# Fitting a minibinder to a Salmonella hydrolase domain

How does a small protein grip a surface that mixes oily side chains, charged groups and the exposed backbone of a β-strand? It has to cover the oily parts while replacing the hydrogen bonds that the polar parts make with water. That is the problem posed by this site on an SGNH hydrolase domain-containing protein from Salmonella enterica.

The target sequence: RFIQQSPETIKFLKDNKVKNIIIVGPFPVWKKTMIDTIEDMGINSGRTVPWSMTDETRNLRDNDKYLRELAKEHSLTYISPLETMCTESYCKAIIGNRIAYPIQYDNAHLTPEGSGWFIEEVKKQISK

The starting binder, 63 residues long: MSKRKPAIYDYDGDGIIVLFEDEDEKSAIIVARDDSNYDYPPFSPEMVELLIELAELIKRLRR

Every structure here is computed, and every effect comes from comparing predicted interfaces, with nothing measured.

The binder lays its third strand along the target's strand from Asn20 to Val24, passes a loop by Arg58 and His109, and rests its helix on the target's helix from Ser115 to Ile126. Each round mutates the best design so far and is compared with it. Mutations are always in the binder, and three-letter names denote target residues unless marked as the binder's.

## The third strand and the following loop

Round 1. What happens on changing alanine 32 to tyrosine, in the third strand?

Result: Predicted affinity increases, and the mutation is kept. Alanine touches Phe2, Gly25 and Pro26. Tyrosine gives up Pro26 but also reaches Ile3, Ile23 and Leu67, hydrogen-bonds to Ser6 and preserves the backbone pairing with Val24. A ring with a polar tip seems to suit this oily hollow, outweighing some contacts lost around the binder's first two strands.

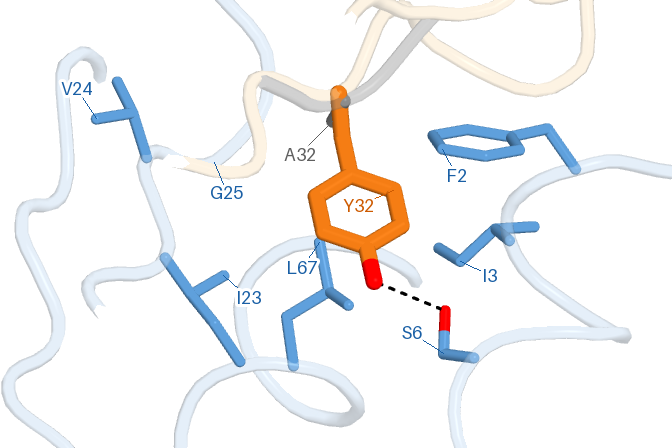
Alanine 32 to tyrosine near Phe2, Ser6, Ile23 and Leu67, with the old side chain gray, the new one orange and target residues blue. Each close-up shows one of several predicted models, with close polar atoms joined by dashes; some don't hold up in repeat predictions, and the text doesn't count them.

Round 2. What about aspartate 35 to serine, in the loop?

Result: The mutation is predicted to be neutral and is not kept. Aspartate has no steady contact and serine only grazes His109. The binder's Arg33 gains a hydrogen bond to His109, without evident benefit.

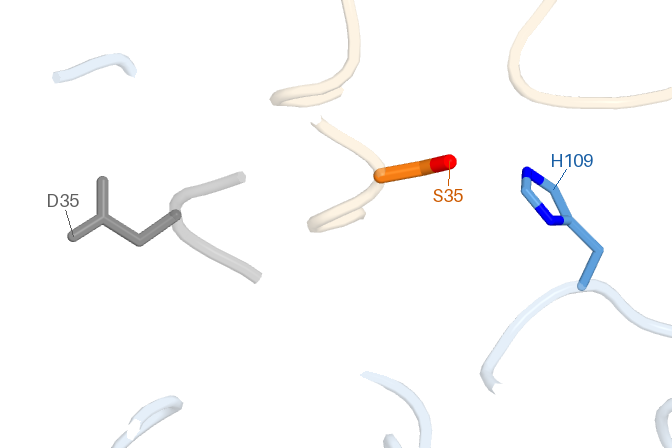
Aspartate 35 to serine near His109, with the old binder laid onto the new pose.

## The helix and the strands

Round 3. How does the design respond to aspartate 12 to alanine, in an early loop, with methionine 47 to asparagine, in the helix?

Result: This is expected to be a weaker binder. Position 12 makes no steady contact either way. Methionine lies against Ser115, Phe118 and Ile119, whereas asparagine leaves the latter two and hydrogen-bonds to the backbone of Pro112. Uncovering those oily side chains is the likely cost.

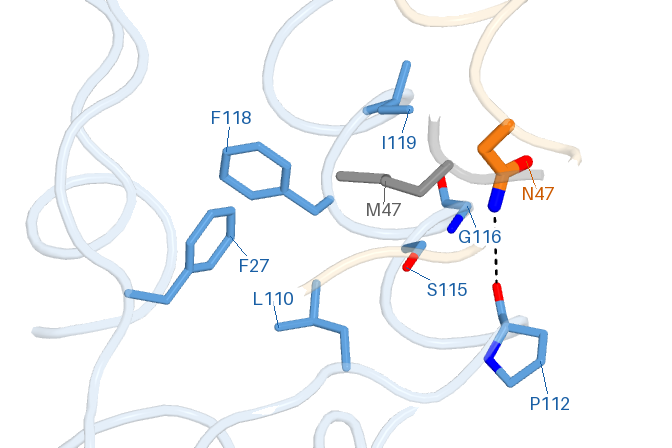
Methionine 47 to asparagine near Pro112, Ser115, Phe118 and Ile119.

Round 4. What follows from alanine 28 to isoleucine, in the third strand, with leucine 61 to asparagine, in the helix?

Result: The pair is predicted to be severely damaging. Beforehand, alanine touches Leu13 while its backbone pairs with Asn20 and Ile22, and leucine covers Ile126. Afterwards, the binder cannot be placed reliably. Crowding at the strand or lost hydrophobic cover could be responsible.

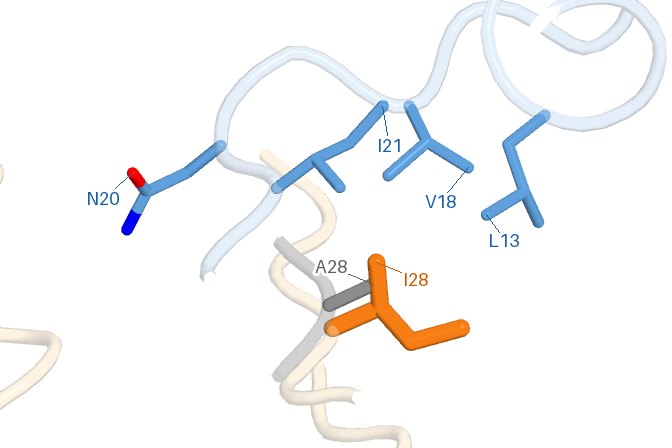
Alanine 28 to isoleucine near Leu13, Val18, Asn20 and Ile21.

Round 5. What of tyrosine 11 to glutamate, in the first strand, with leucine 50 to tyrosine and leucine 57 to proline, in the helix?

Result: Predicted affinity decreases. Position 11 loses Phe2 and a hydrogen bond to Gln5, and position 57 loses Lys123 and Ile126. The new tyrosine keeps Ser115 and Ile119 and adds Gly116. Proline disrupts helices, which may explain why the binder's Leu54 and Leu61 also shed contacts, but no mutation is isolated.

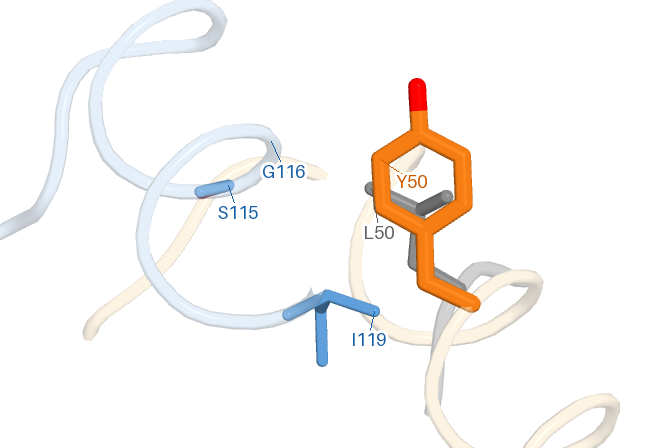
Leucine 50 to tyrosine near Ser115, Gly116 and Ile119.

Round 6. What comes of glutamate 25 to aspartate and lysine 26 to leucine, in the third strand, with proline 42 to alanine, in the loop?

Result: Together they are predicted to stabilize the complex, and all three carry forward. Glutamate merely rests against Lys19, while the shorter aspartate adds a salt bridge. Leucine retains the contact with Val18 and the backbone bond to Lys19, but drops lysine's hydrogen bonds to Asn16 and Asn20. Position 42 only brushes His109 either way. Better charge pairing and an oilier neighbor for Val18 plausibly share the credit.

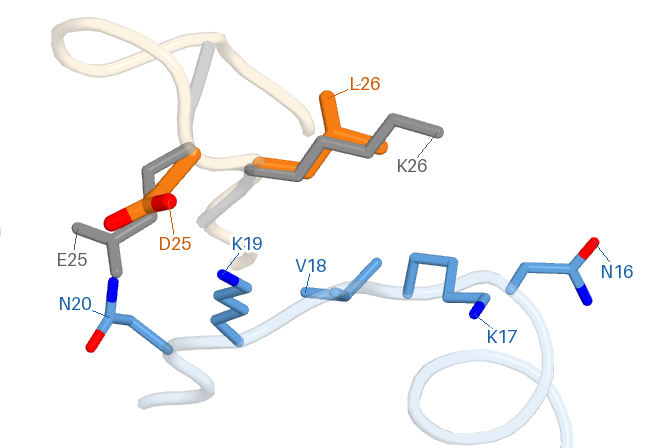
Lysine 26 to leucine and glutamate 25 to aspartate near Val18, Lys19 and Asn20.

## Around the target's Arg58 and His109

Round 7. How do aspartate 34 to serine and phenylalanine 43 to isoleucine, in the loop, fare with leucine 50 to glutamate, in the helix?

Result: The combination is predicted to be deleterious. Serine trades aspartate's salt bridge with Arg58 for contact with Val29 and a hydrogen bond to the backbone of Phe27. Isoleucine keeps Phe27 and adds Phe118, while glutamate hardly reaches Ser115 and Ile119, which leucine covers. Either loss could matter.

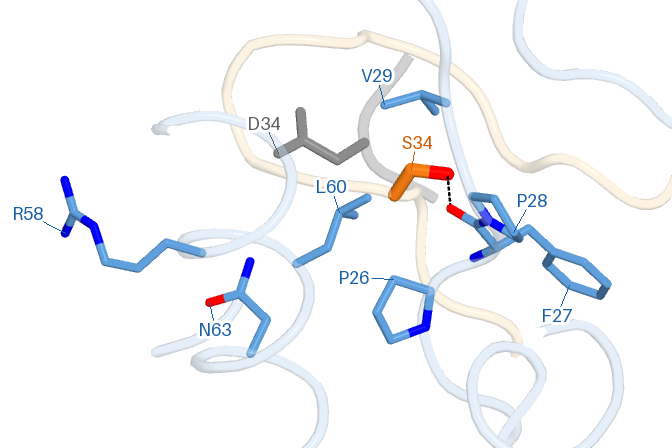
Aspartate 34 to serine near Phe27, Val29 and Arg58.

Round 8. What does aspartate 34 to serine do alone?

Result: Predicted affinity decreases. Serine touches Val29 and Arg58, but the salt bridge and a backbone hydrogen bond to Arg58 are gone. With nothing else mutated, this argues that the negative charge matters.

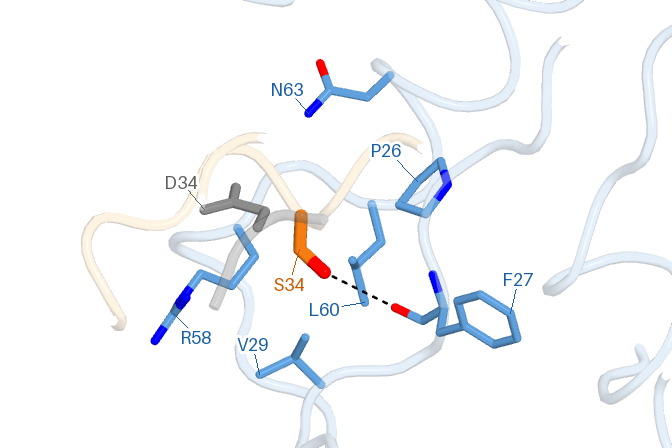
Aspartate 34 to serine near Val29 and Arg58.

Round 9. Does the neighboring mutation, aspartate 35 to serine, matter in the present design?

Result: It is predicted to be tolerated and is not kept. Aspartate only skims Arg58 and the stretch from Asn107 to His109, and serine skims Arg58 alone. A charge without a firm partner appears dispensable.

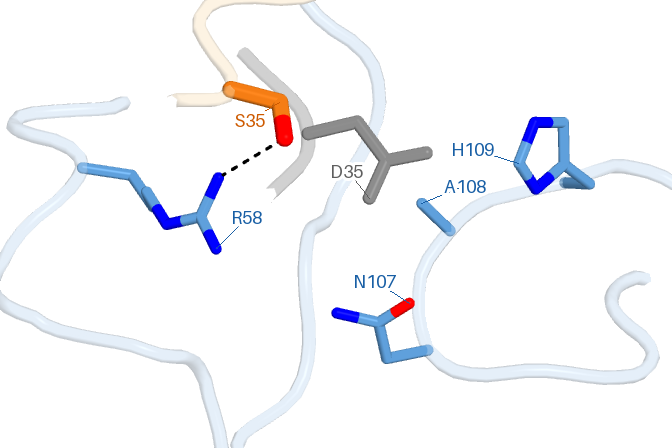
Aspartate 35 to serine near Arg58, Asn107 and His109.

## The rim of the interface

Round 10. What if we reverse a charge in the second strand, with aspartate 14 to lysine?

Result: Predicted affinity is essentially unchanged, so aspartate stays. Both residues touch Phe2. Lysine comes close to the like charge of Arg1, but water may screen the repulsion.

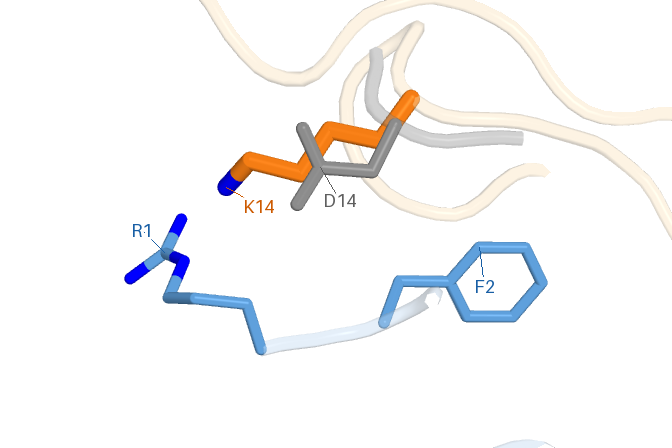
Aspartate 14 to lysine near Arg1 and Phe2.

Round 11. And serine 44 to leucine, in the loop, with arginine 62 to lysine, at the helix end?

Result: The pair is predicted to be neutral and is set aside. Position 44 has no steady partner before or after. Lysine loses arginine's hydrogen bond to Thr77, which apparently contributes little.

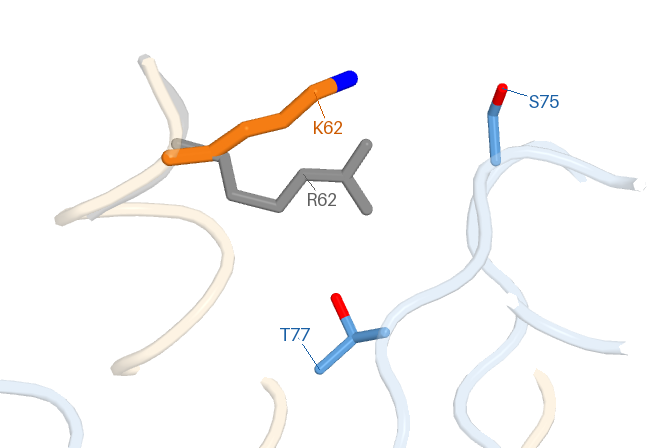
Arginine 62 to lysine near Ser75 and Thr77.

Round 12. What is the effect of serine 36 to proline, in the loop, with leucine 57 to phenylalanine, in the helix?

Result: This is expected to be a stronger binder, and it becomes the best design so far. Proline exchanges serine's hydrogen bond to Arg58 for packing against Val29, Asn107 and Ala108, and may stiffen the loop. Phenylalanine meets Lys123 and Ile126 as leucine does, perhaps covering them more broadly. Their contributions cannot be separated.

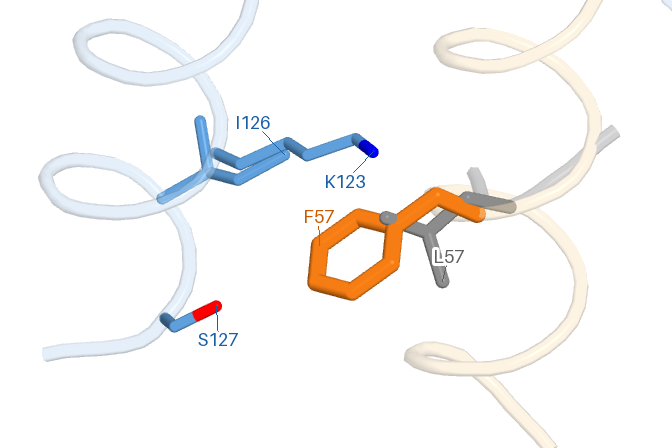
Leucine 57 to phenylalanine near Lys123, Ile126 and Ser127.

## Across the strands, loops and helix

Round 13. What happens with tyrosine 11 to methionine, in the first strand, and alanine 28 to tyrosine, in the third?

Result: Predicted affinity decreases sharply. Methionine still touches Phe2, and the new tyrosine keeps alanine's contacts and adds Val18, so these contacts do not explain the drop. Round 4 also enlarges position 28, which hints that space is tight there, though neither round tests it alone.

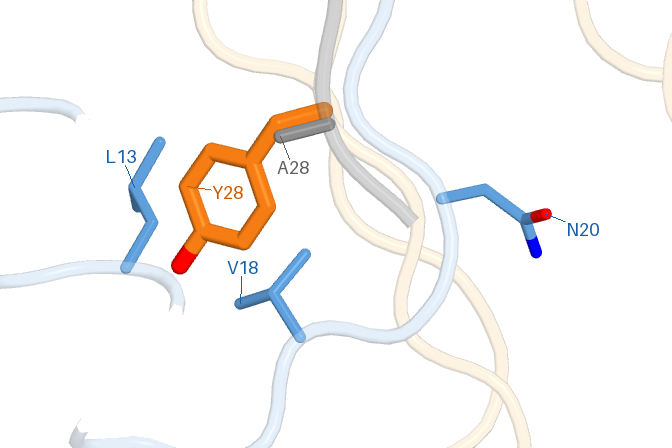
Alanine 28 to tyrosine near Leu13, Val18 and Asn20.

Round 14. What about asparagine 37 to aspartate, in the loop?

Result: The mutation is predicted to be neutral and is left behind. Asparagine only grazes His109, and aspartate finds no steady partner, so little seems to be at stake.

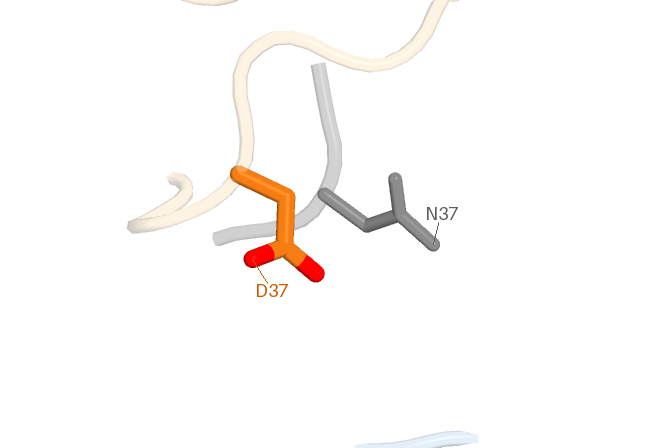
Asparagine 37 to aspartate, with no target residue close enough to be drawn.

Round 15. How does aspartate 12 to alanine combine with aspartate 34 to serine?

Result: The pair is predicted to destabilize the complex. Alanine makes only a faint new contact with Phe2, while several other binder residues lose theirs. Serine bonds to the backbone of Phe27 but forfeits the Arg58 salt bridge, the likely cause given round 8.

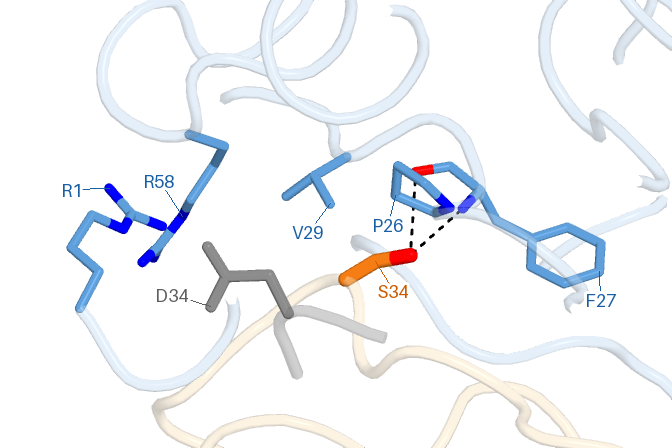
Aspartate 34 to serine near Phe27, Val29 and Arg58.

Round 16. What follows from aspartate 14 to methionine, in the second strand, with leucine 50 to glutamate and leucine 54 to phenylalanine, in the helix?

Result: This is expected to be a far weaker binder. Position 14 still touches Phe2. Glutamate leaves Ser115 and bonds to the backbone of Gly116, putting a charge against oily Ile119. Phenylalanine adds Lys123 and Ile126 to leucine's Ile79, Ile119 and Val122. The binder's Asp34 also loses Arg58, so the bulky ring or the charge may be shifting the whole fit.

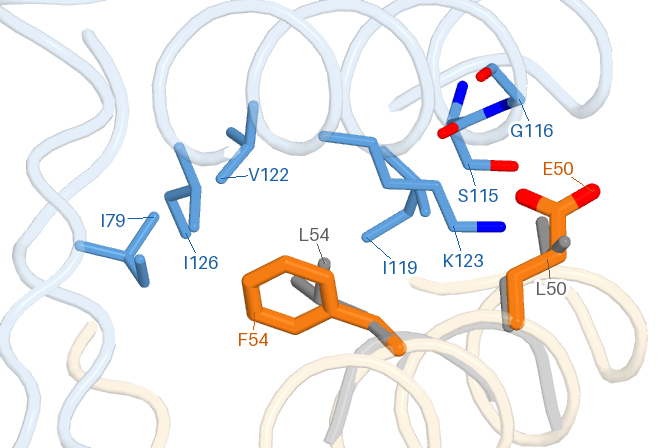
Leucine 54 to phenylalanine and leucine 50 to glutamate near Ile79, Gly116, Ile119 and Val122.

Round 17. What of aspartate 12 to alanine with phenylalanine 43 to isoleucine, both in loops?

Result: Both are predicted to be tolerated, and neither is kept. Position 12 has no steady partner either way, and isoleucine lets go of Phe27 at no evident cost. This supports blaming the other mutations in rounds 3, 7 and 15.

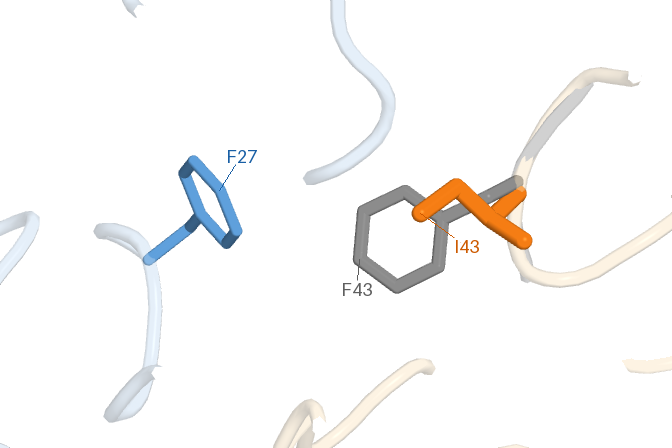
Phenylalanine 43 to isoleucine near Phe27.

Round 18. And glutamate 21 to aspartate, in the second strand, with aspartate 34 to serine?

Result: The outcome is predicted to be damaging. Position 21 stays clear of the target. Serine touches Pro26 and Val29 and bonds to the backbone of Phe27, which again seems poor compensation for the Arg58 salt bridge.

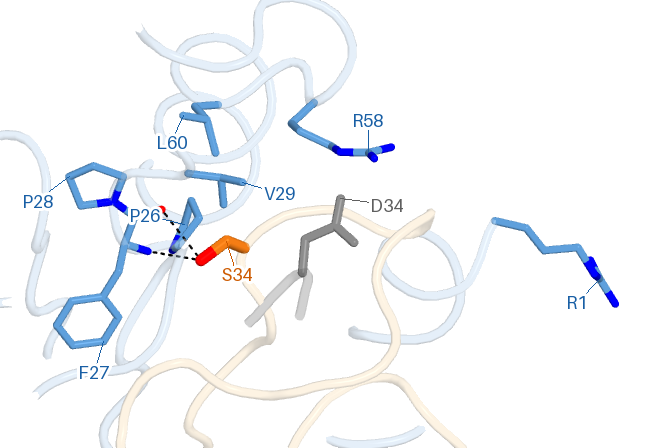
Aspartate 34 to serine near Pro26, Phe27, Val29 and Arg58.

Round 19. What comes of isoleucine 29 to valine, in the third strand, with leucine 54 to methionine and arginine 62 to leucine, in the helix?

Result: Predicted affinity holds about steady, and the mutations are not kept. Position 29 skims Ile22 and Val24 either way, and position 62 loses its hydrogen bond to Thr77. Methionine leaves Ile79 but still covers Ile119 and Val122, so a flexible hydrophobic chain seems adequate.

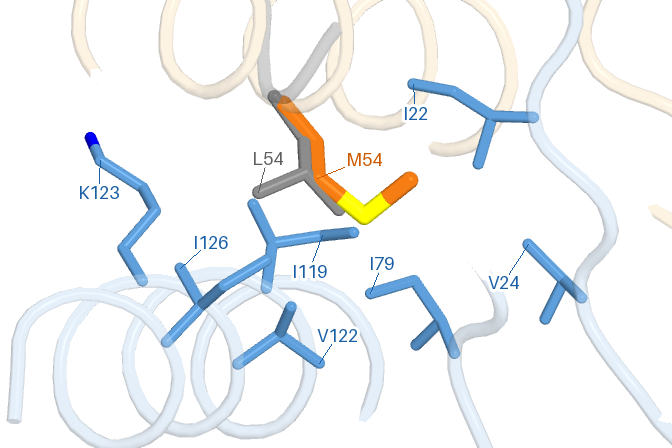
Leucine 54 to methionine near Ile79, Ile119 and Val122.

## The whole interface

The best design overall comes from round 12 and carries the mutations of rounds 1, 6 and 12. It is expected to be a far stronger binder than the start, and its interface is modelled with confidence.

Its sequence: MSKRKPAIYDYDGDGIIVLFEDEDDLSAIIVYRDDPNYDYPAFSPEMVELLIELAEFIKRLRR

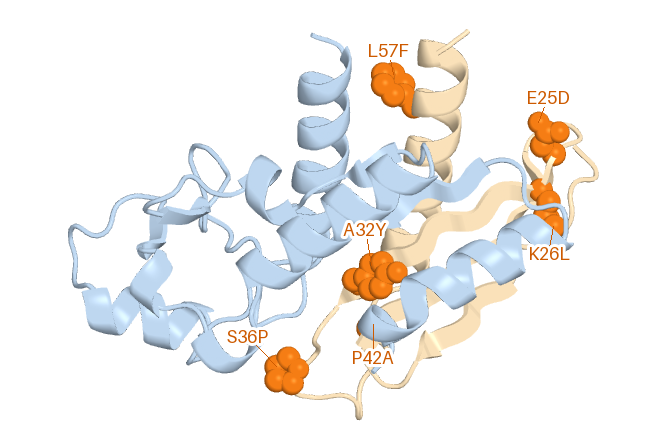
The whole final complex, with the target pale blue, the binder pale orange and side chains that differ from the start as orange spheres.

What does this target want? The predictions favor a binder strand paired with the target's backbone from Lys19 to Val24, with tyrosine at binder position 32 filling the hollow by Phe2 and Ser6. They also favor aspartate at 34, facing Arg58. These two preferences rest on single mutations.

Combined mutations suggest aspartate at 25 for Lys19, leucine at 26 for Val18, a small residue at 28 and proline at 36. Along the helix, they point to methionine at 47, leucine at 50, leucine or methionine at 54, and phenylalanine at 57, with leucine at 61 helping to cover Ile126. Binder positions 12, 14, 35, 37, 43, 44 and 62 appear more forgiving.

The predictions argue against giving up the salt bridge to Arg58 and, less directly, against bulk at 28, a ring at 54, proline within the helix, or polar side chains on the helix face that meets the target.